# Editing a nanobody against a moth MADF domain protein

The target is a MADF domain-containing protein from Arctia plantaginis, possibly just one domain of it: MNEELLISLVQKYRELYDLGDPRYHDEQRRMNIWQEIAQILNETPANCKERWKRIRDNYRRAKKLRVTKSGQAATNIKPIRFDKELSFLSPFICNEHNKI

The starting binder is a 125-residue nanobody: DVQLVESGGGLVQPGGSLRLSCAASGRSLEFLMTGWFRQAPGKEREFVVAILGHKIYKDAVSLEGRFTISRDNAKNTVYLQINSLRPEDTAVYYCASGEFIFGARRLDPADVDYWGQGTLVTVSS

The two are predicted to dock like this:
Amino acid sequence: MNEELLISLVQKYRELYDLGDPRYHDEQRRMNIWQEIAQILNETPANCKERWKRIRDNYRRAKKLRVTKSGQAATNIKPIRFDKELSFLSPFICNEHNKI
Amino acid sequence: DVQLVESGGGLVQPGGSLRLSCAASGRSLEFLMTGWFRQAPGKEREFVVAILGHKIYKDAVSLEGRFTISRDNAKNTVYLQINSLRPEDTAVYYCASGEFIFGARRLDPADVDYWGQGTLVTVSS
Repeated sequence: MNEELLISLVQKYRELYDLGDPRYHDEQRRMNIWQEIAQILNETPANCKERWKRIRDNYRRAKKLRVTKSGQAATNIKPIRFDKELSFLSPFICNEHNKI
Repeated sequence: DVQLVESGGGLVQPGGSLRLSCAASGRSLEFLMTGWFRQAPGKEREFVVAILGHKIYKDAVSLEGRFTISRDNAKNTVYLQINSLRPEDTAVYYCASGEFIFGARRLDPADVDYWGQGTLVTVSS
């Protein structure tokens, strides 16, 4: 599946990642959004949701590791996958209890 | 800033075929809803077809399967293949691109961010 396009589409639907969005808990709206994304990607809604969860969780983990390891040798530096494309998530993953 | 440059227009015989190209610079068309409008003499600009990812946006009644859209991401180019050309297909064809809007069935002219200059297709016998 085209993961860069998936990320771009999720970014346009704040309901999927912004807890402050008034429709964040609207399960019918969220299901309709995933069905639209799935049509664009030629995938199932379940596969799109599962892939997004893995991308988001990996990004959150990579960002957290960089904060806790900032004083270590340069050998711990590695590229964050999709760092530029996922930068819109930074305000929403800065704290464990504010998970999206 | 995105620039869209159409090419491939010209004079064709009825029943012929033509492929229009829309080359983009500035942004990748992979992430934009991109497609074609046309404007016949004395008529309003009308939507033809658009693409985002694997989804093709078209009015099922208006096209009769004669218009095929495709995208080449490596060349950042969208194509319109027009088959079985008819005199009523005579128009200026415009490439158009804009941000995707949830629930859209077509690209609305009001939501187009980038327009090409147009390429003239003339079908005559």

Residues are numbered sequentially along each chain, with no antibody numbering scheme. All structures and outcomes here come from structure prediction, and no binding was measured.

The site is mostly helical. The nanobody's CDR1 meets target N2, E4 and L5, while CDR2 covers E36 and the stretch from Q39 to N42. CDR3 lies across target K12, Y13, R29, N32, I33, E36 and I40. Each candidate edits the running best, initially the starting design, and is compared with it.

## Candidate 1: E30V/F100L/F102L

Binder E30 hydrogen-bonds to target N2. F100 rests against K12, Y13, E36 and I40, and F102 against Y13, R29, N32, I33 and E36.

The candidate ranks higher and becomes the running best. V30 and L100 only graze the target, while L102 keeps Y13, I33 and E36. Binder F31 gains target S8, and binder K55 loses its salt bridge to E36. Smaller side chains may seat CDR3 more easily, but the credit is shared among the edits.

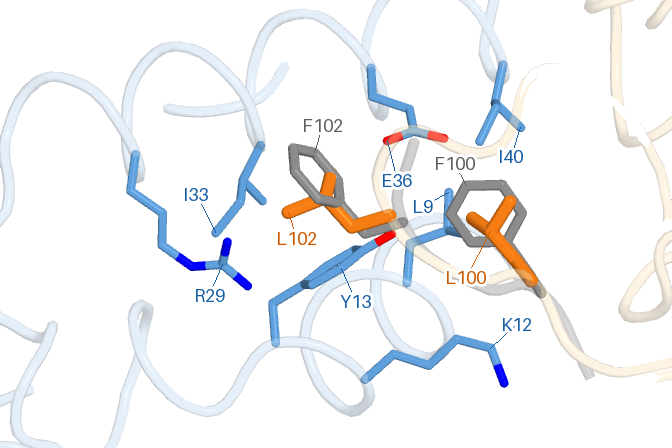
F100L and F102L near target K12, Y13, I33 and E36, with old side chains gray, new ones orange and target residues blue. The close-ups each come from a single predicted structure, whose polar contacts are dashed; the text goes by what most predictions agree on, which may be fewer bonds.

## Candidate 2: L102K

Lysine replaces the CDR3 leucine that touches target Y13, I33 and E36.

Predicted affinity holds steady, and the edit is not kept. K102 lies along target K12 and Y13 and forms a salt bridge with E15. Losing I33 and E36 and approaching the positive R29 may cancel that gain.

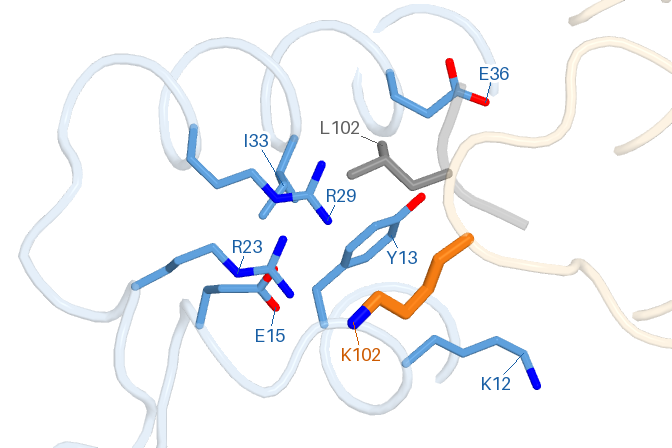
L102K among target K12, Y13, E15 and R29.

## Candidate 3: F31Y/Y57R/G103N

Binder F31 sits against target E4, L5 and S8. Y57 brushes E36 and I40, and the backbone of G103 hydrogen-bonds to E36.

Together these edits are predicted to be very harmful, and they are dropped. The variant cannot be placed on the target with confidence, so its contacts cannot tell us which edit is responsible.

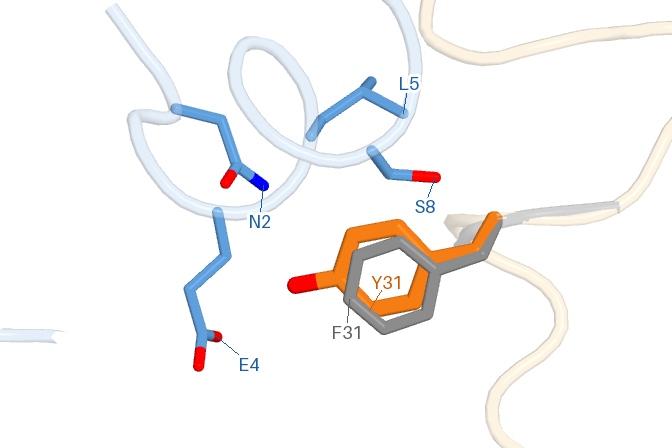
F31Y near target E4, L5 and S8, with the variant laid onto the earlier design's pose.

## Candidate 4: G103A

This edit adds a methyl group to the CDR3 glycine whose backbone bonds to target E36.

It is predicted to be harmless, and the running best stands. A103 makes no lasting contact, and L102 loses target I33 and E36. Meanwhile E36 gains a salt bridge from binder K55 and a hydrogen bond from Y57, so it seems to trade partners at little cost.

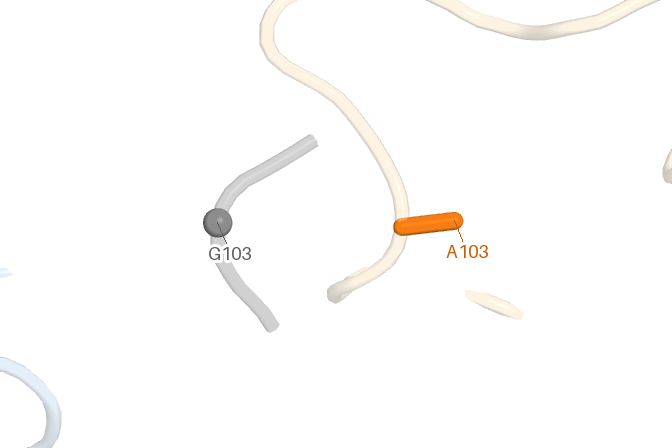
G103A, with the old binder laid onto the new pose and no target residue close enough to draw.

## Candidate 5: F31V/L102F/G103L

Binder F31 contacts target E4, L5 and S8. L102 covers Y13, I33 and E36, and G103 bonds to E36 through its backbone.

The candidate ranks lower and is set aside. V31 loses S8, and F102 retains only Y13. L103 leans on Y13 and E36 and makes a backbone hydrogen bond to Y13. Neither this nor the restored K55 salt bridge appears to make up for the losses, though no single edit can be blamed.

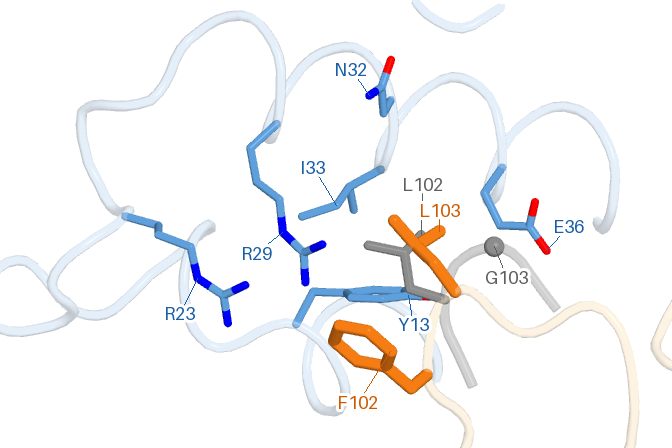
L102F and G103L near target Y13, I33 and E36.

## Candidate 6: I101K

Binder I101, in CDR3, only skims target Y13 and E36.

The ranking hardly moves, so isoleucine stays. K101 finds no stable partner on the target. This position is probably peripheral enough to accept a charge without gaining from it.

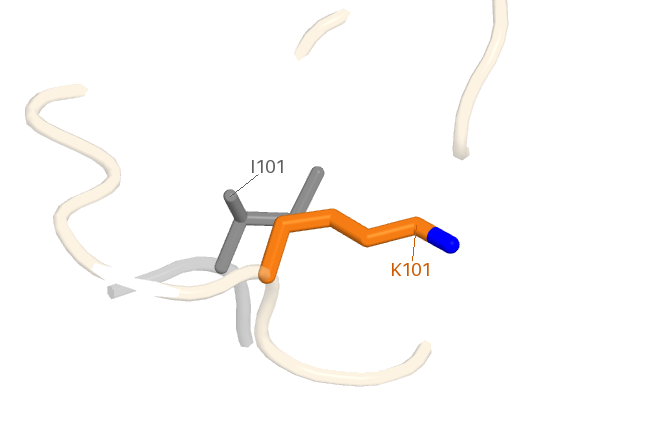
I101K, with no target residue close enough to draw.

## Candidate 7: L100Y

Binder L100 makes light contact with target L9, K12, Y13, E36 and I40.

Predicted affinity is about the same, and leucine remains. Y100 presses against L9, K12 and I40 and hydrogen-bonds to E36. Its neighbor L102 loses I33 and E36, however, so the ring may gain its contacts at the expense of the rest of the loop.

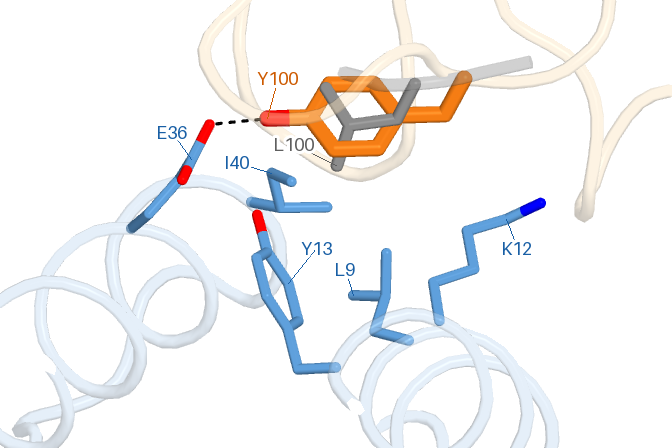
L100Y among target L9, K12, E36 and I40.

## Candidate 8: L52V

In CDR2, L52 makes a hydrophobic contact with target I40.

With valine, predicted affinity falls, and the edit is discarded. V52 still touches I40, so the contacts alone do not explain the drop. The shorter, beta-branched side chain may fill the space less well.

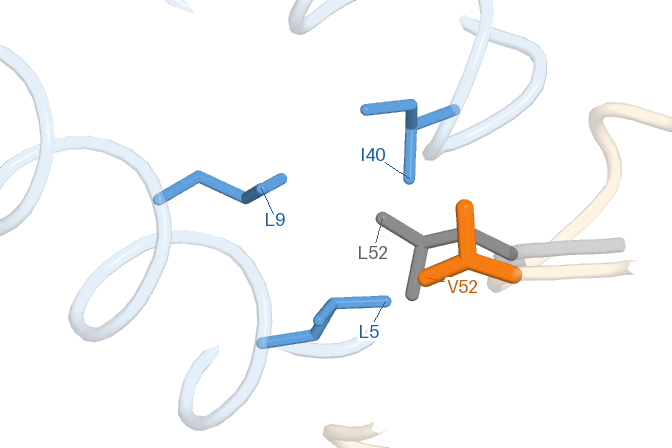
L52V beside target L5, L9 and I40.

## Candidate 9: F31K

A flexible, positive side chain replaces the CDR1 ring that lies over target E4, L5 and S8.

The candidate ranks far lower, and F31 stays. K31 still reaches E4 and S8, but it loses L5 and forms no salt bridge with E4. Covering the hydrophobic L5 likely matters more here than offering an opposite charge.

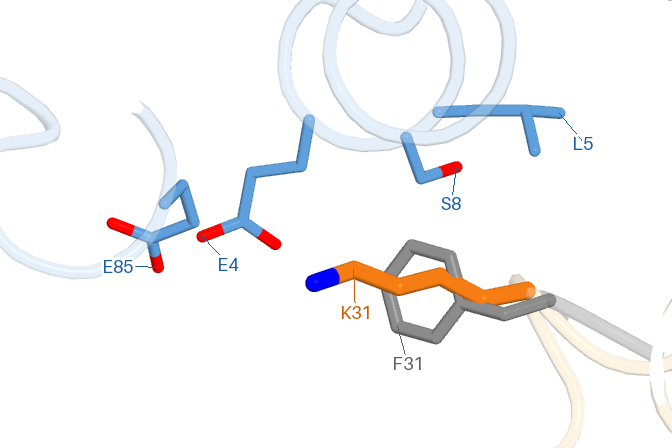
F31K near target E4, L5 and S8.

## Candidate 10: E99T

Binder E99, in CDR3, forms a salt bridge with target K12.

Threonine is predicted to be helpful, and this becomes the running best. T99 has no persistent target contact. Target E36 loses its bond to G103 but gains a salt bridge from K55 and a hydrogen bond from Y57, while F31 loses S8. Candidate 4 showed much the same exchange without benefit, so these contacts do not account for the gain. Evidently the K12 salt bridge is dispensable in the prediction.

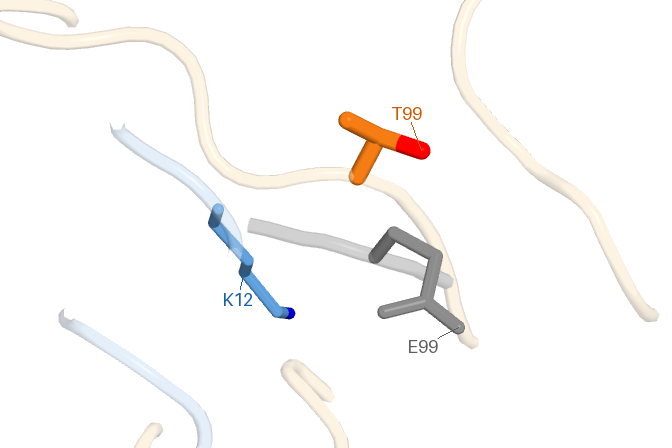
E99T beside target K12.

## Candidate 11: L100F

In the running best, binder L100 rests on target E36. This edit restores the starting phenylalanine.

Predicted affinity falls, so L100 is retained. F100 reaches Y13, E36 and I40, and the L102 backbone bonds to Y13. But K55 no longer lies closely against E36, and L102 loses N32. The ring may nudge its neighbors out of place.

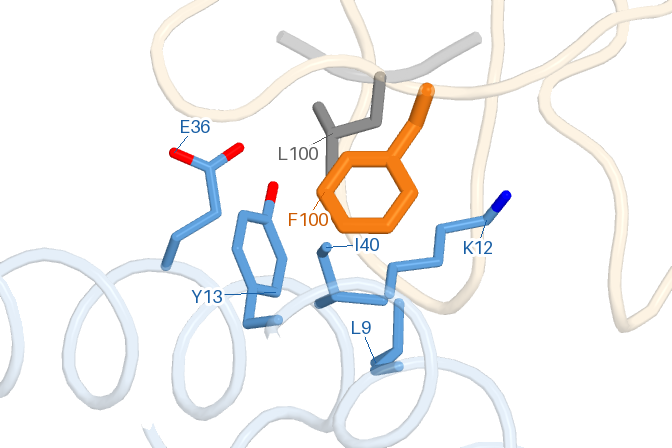
L100F among target Y13, E36 and I40.

## Candidate 12: V30I/L100I/G103R

Binder V30 grazes target N2 and L5, L100 touches E36, and G103 now has no regular contact.

This combination ranks lower and is not carried forward. I30 is as loosely engaged as valine, and I100 shifts to L9 and K12. R103 makes a backbone bond to E36 but lies against the like-charged R29, and Y57 loses its bond to E36. Charge repulsion is one plausible cause among several.

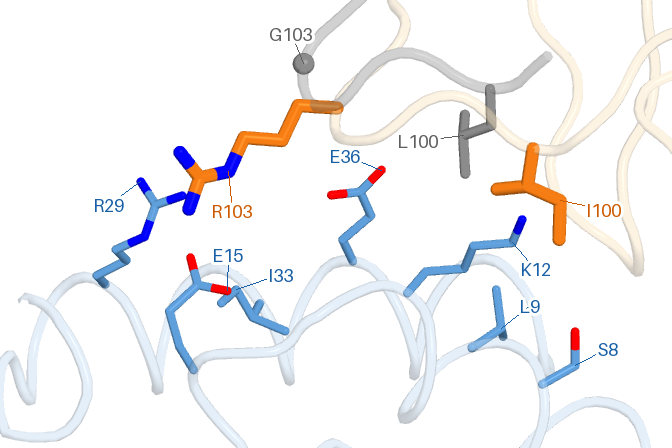
G103R and L100I near target L9, K12, R29 and E36, with the old binder laid onto the new pose.

## Candidate 13: L102D

Binder L102 now spans target Y13, R29, N32, I33 and E36.

Aspartate is predicted to be very harmful, and leucine stays. D102 forms a salt bridge with R29, but it otherwise keeps only Y13 and sits near the negative E15. L100 also loses E36. Lysine was tolerated here earlier, perhaps because its long carbon chain can partly stand in for leucine, as a short acid cannot.

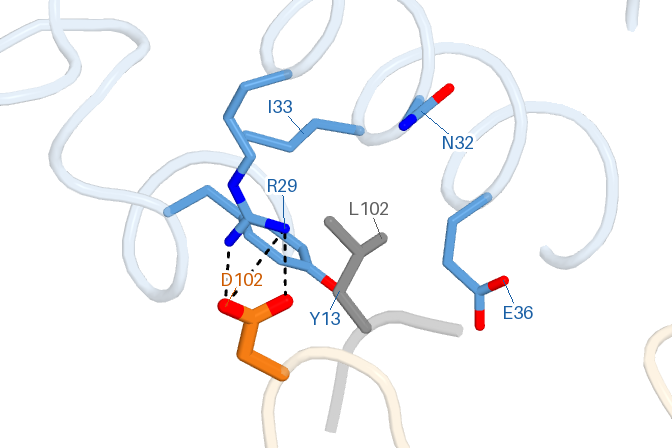
L102D among target Y13, R29, I33 and E36.

## Candidate 14: V30Q/L52F/H54L

Binder V30 skims target N2 and L5, and L52 touches I40. H54 shares a backbone hydrogen bond with I40 and lies against L41 and N42.

Predicted affinity falls sharply, leaving the running best in place. Q30 bonds to N2, and F52 spreads over L5, L9 and I40. L54 keeps the backbone bond and N42 but loses L41, while K55 and L100 lose close contact with E36. The larger F52 could be shifting the fit, but its effect is not isolated.

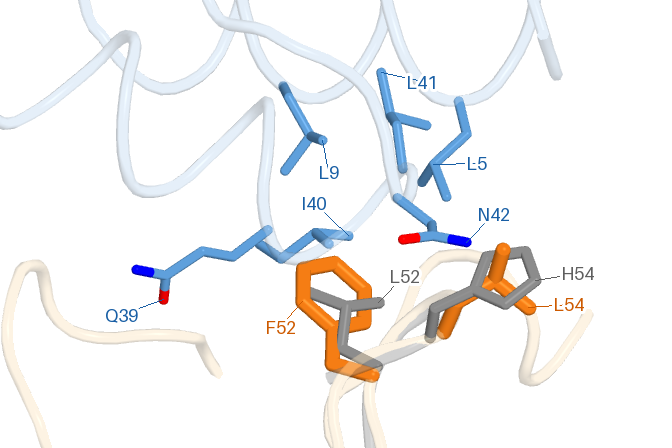
H54L and L52F near target L5, L9, I40, L41 and N42.

## Candidate 15: F31Y/H54V/L102F

Binder F31 covers target E4 and L5, and H54 meets I40, L41 and N42. L102 spans Y13, R29, N32, I33 and E36.

The candidate ranks far lower, and none of its edits is kept. Y31 adds a hydrogen bond to E4, but V54 loses L41 and F102 loses E36. Target E36 also gives up K55 and Y57, gaining only a bond to the G103 backbone. Any of these losses may contribute.

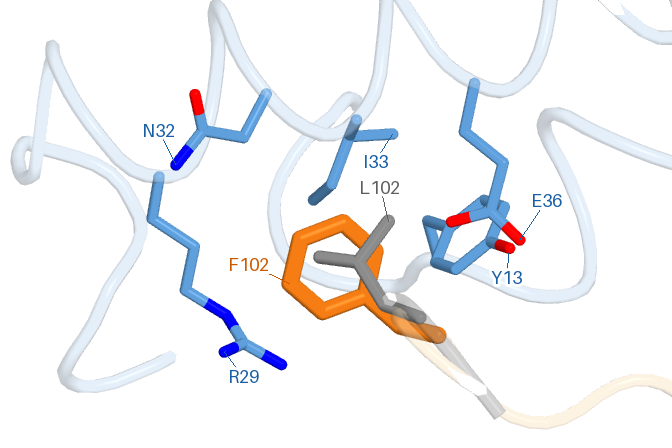
L102F among target Y13, R29, N32, I33 and E36.

## Candidate 16: Y57W

In CDR2, Y57 hydrogen-bonds to target E36.

Predicted affinity rises with tryptophan, making this the running best. W57 gives up that bond and settles against I40, while K55 loses some contact with E36 and L102 leaves Y13. Covering more of the hydrophobic I40 is probably worth more than the hydrogen bond.

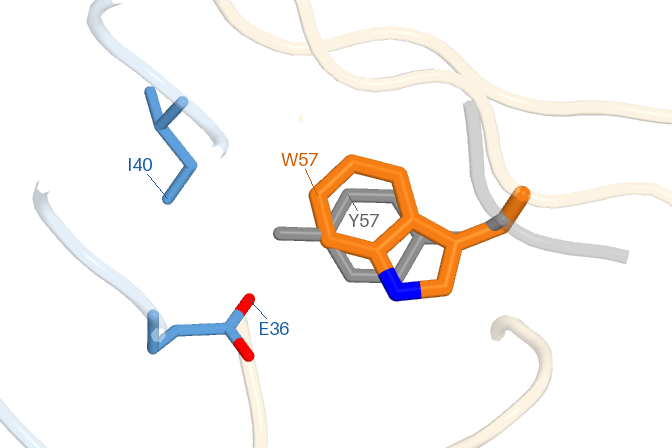
Y57W beside target E36 and I40.

## Candidate 17: L100Y

Binder L100 now touches target K12 and E36, and tyrosine is tried with T99 and W57 in place.

The edit is predicted to be very harmful and is dropped. Y100 bonds to E36 and contacts I40, and L102 regains Y13, but W57 loses I40. The two rings may compete for that residue, which would help explain why this edit was neutral in candidate 7.

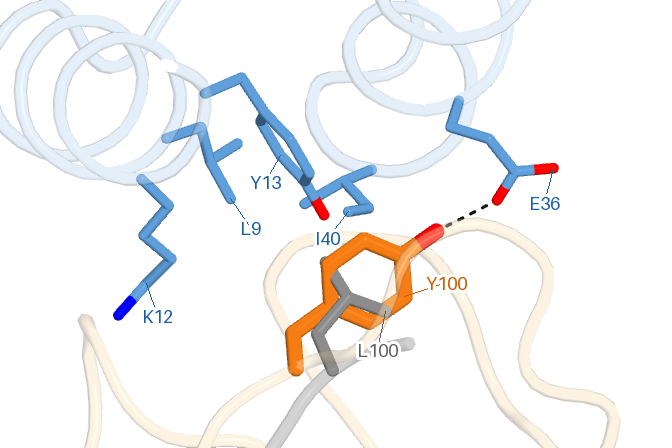
L100Y near target K12, Y13, E36 and I40.

## Candidate 18: L100F

Phenylalanine replaces the same binder leucine, which lies against target K12 and E36.

This candidate ranks lower, so leucine remains. F100 contacts Y13, E36 and I40, and W57 keeps its place. G103 bonds to E36 again, while L102 gains Y13 but loses R29. As before, a ring at 100 seems to rearrange its neighbors without improving the fit.

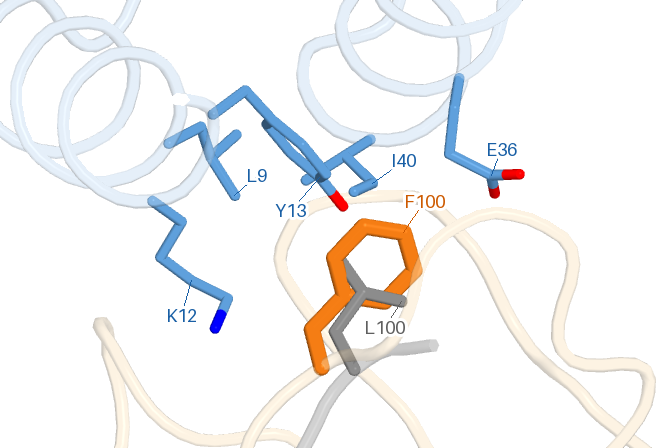
L100F near target K12, Y13, E36 and I40.

## The final design

The overall best is candidate 16, carrying E30V/Y57W/E99T/F100L/F102L: DVQLVESGGGLVQPGGSLRLSCAASGRSLVFLMTGWFRQAPGKEREFVVAILGHKIWKDAVSLEGRFTISRDNAKNTVYLQINSLRPEDTAVYYCASGTLILGARRLDPADVDYWGQGTLVTVSS

It ranks far higher than the start, and its interface is predicted with confidence.

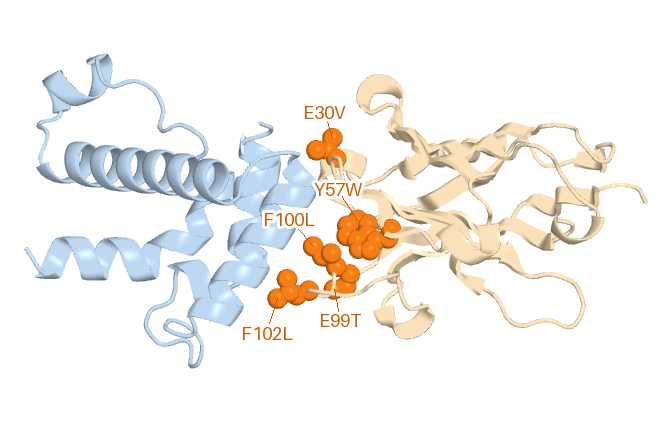
The final complex, with the target pale blue, the binder pale orange and side chains that differ from the start as orange spheres.

## What this target wants

The predictions favor hydrophobic cover for target I40, supplied by binder L52 and W57. Valine at 52 does worse, and tryptophan at 57 beats tyrosine. Alongside them, H54 bonds to the I40 backbone and touches L41 and N42, while K55 pairs with E36 and hydrogen-bonds to Q39. The case for these two is less direct, since H54 changed only with other edits and K55 never changed. In CDR1, the predictions favor keeping F31 over target E4 and L5.

In CDR3, they favor medium-sized aliphatic side chains: L100 against target K12 and E36, and L102 across R29, N32, I33 and E36. Threonine is preferred to glutamate at 99, while positions 30, 101 and 103 make little direct contact.

The edits to avoid are lysine at 31, aspartate at 102 and, with T99 and W57 present, an aromatic ring at 100. On this surface, an added salt bridge or hydrogen bond is seldom predicted to pay off when it disturbs the packing around it.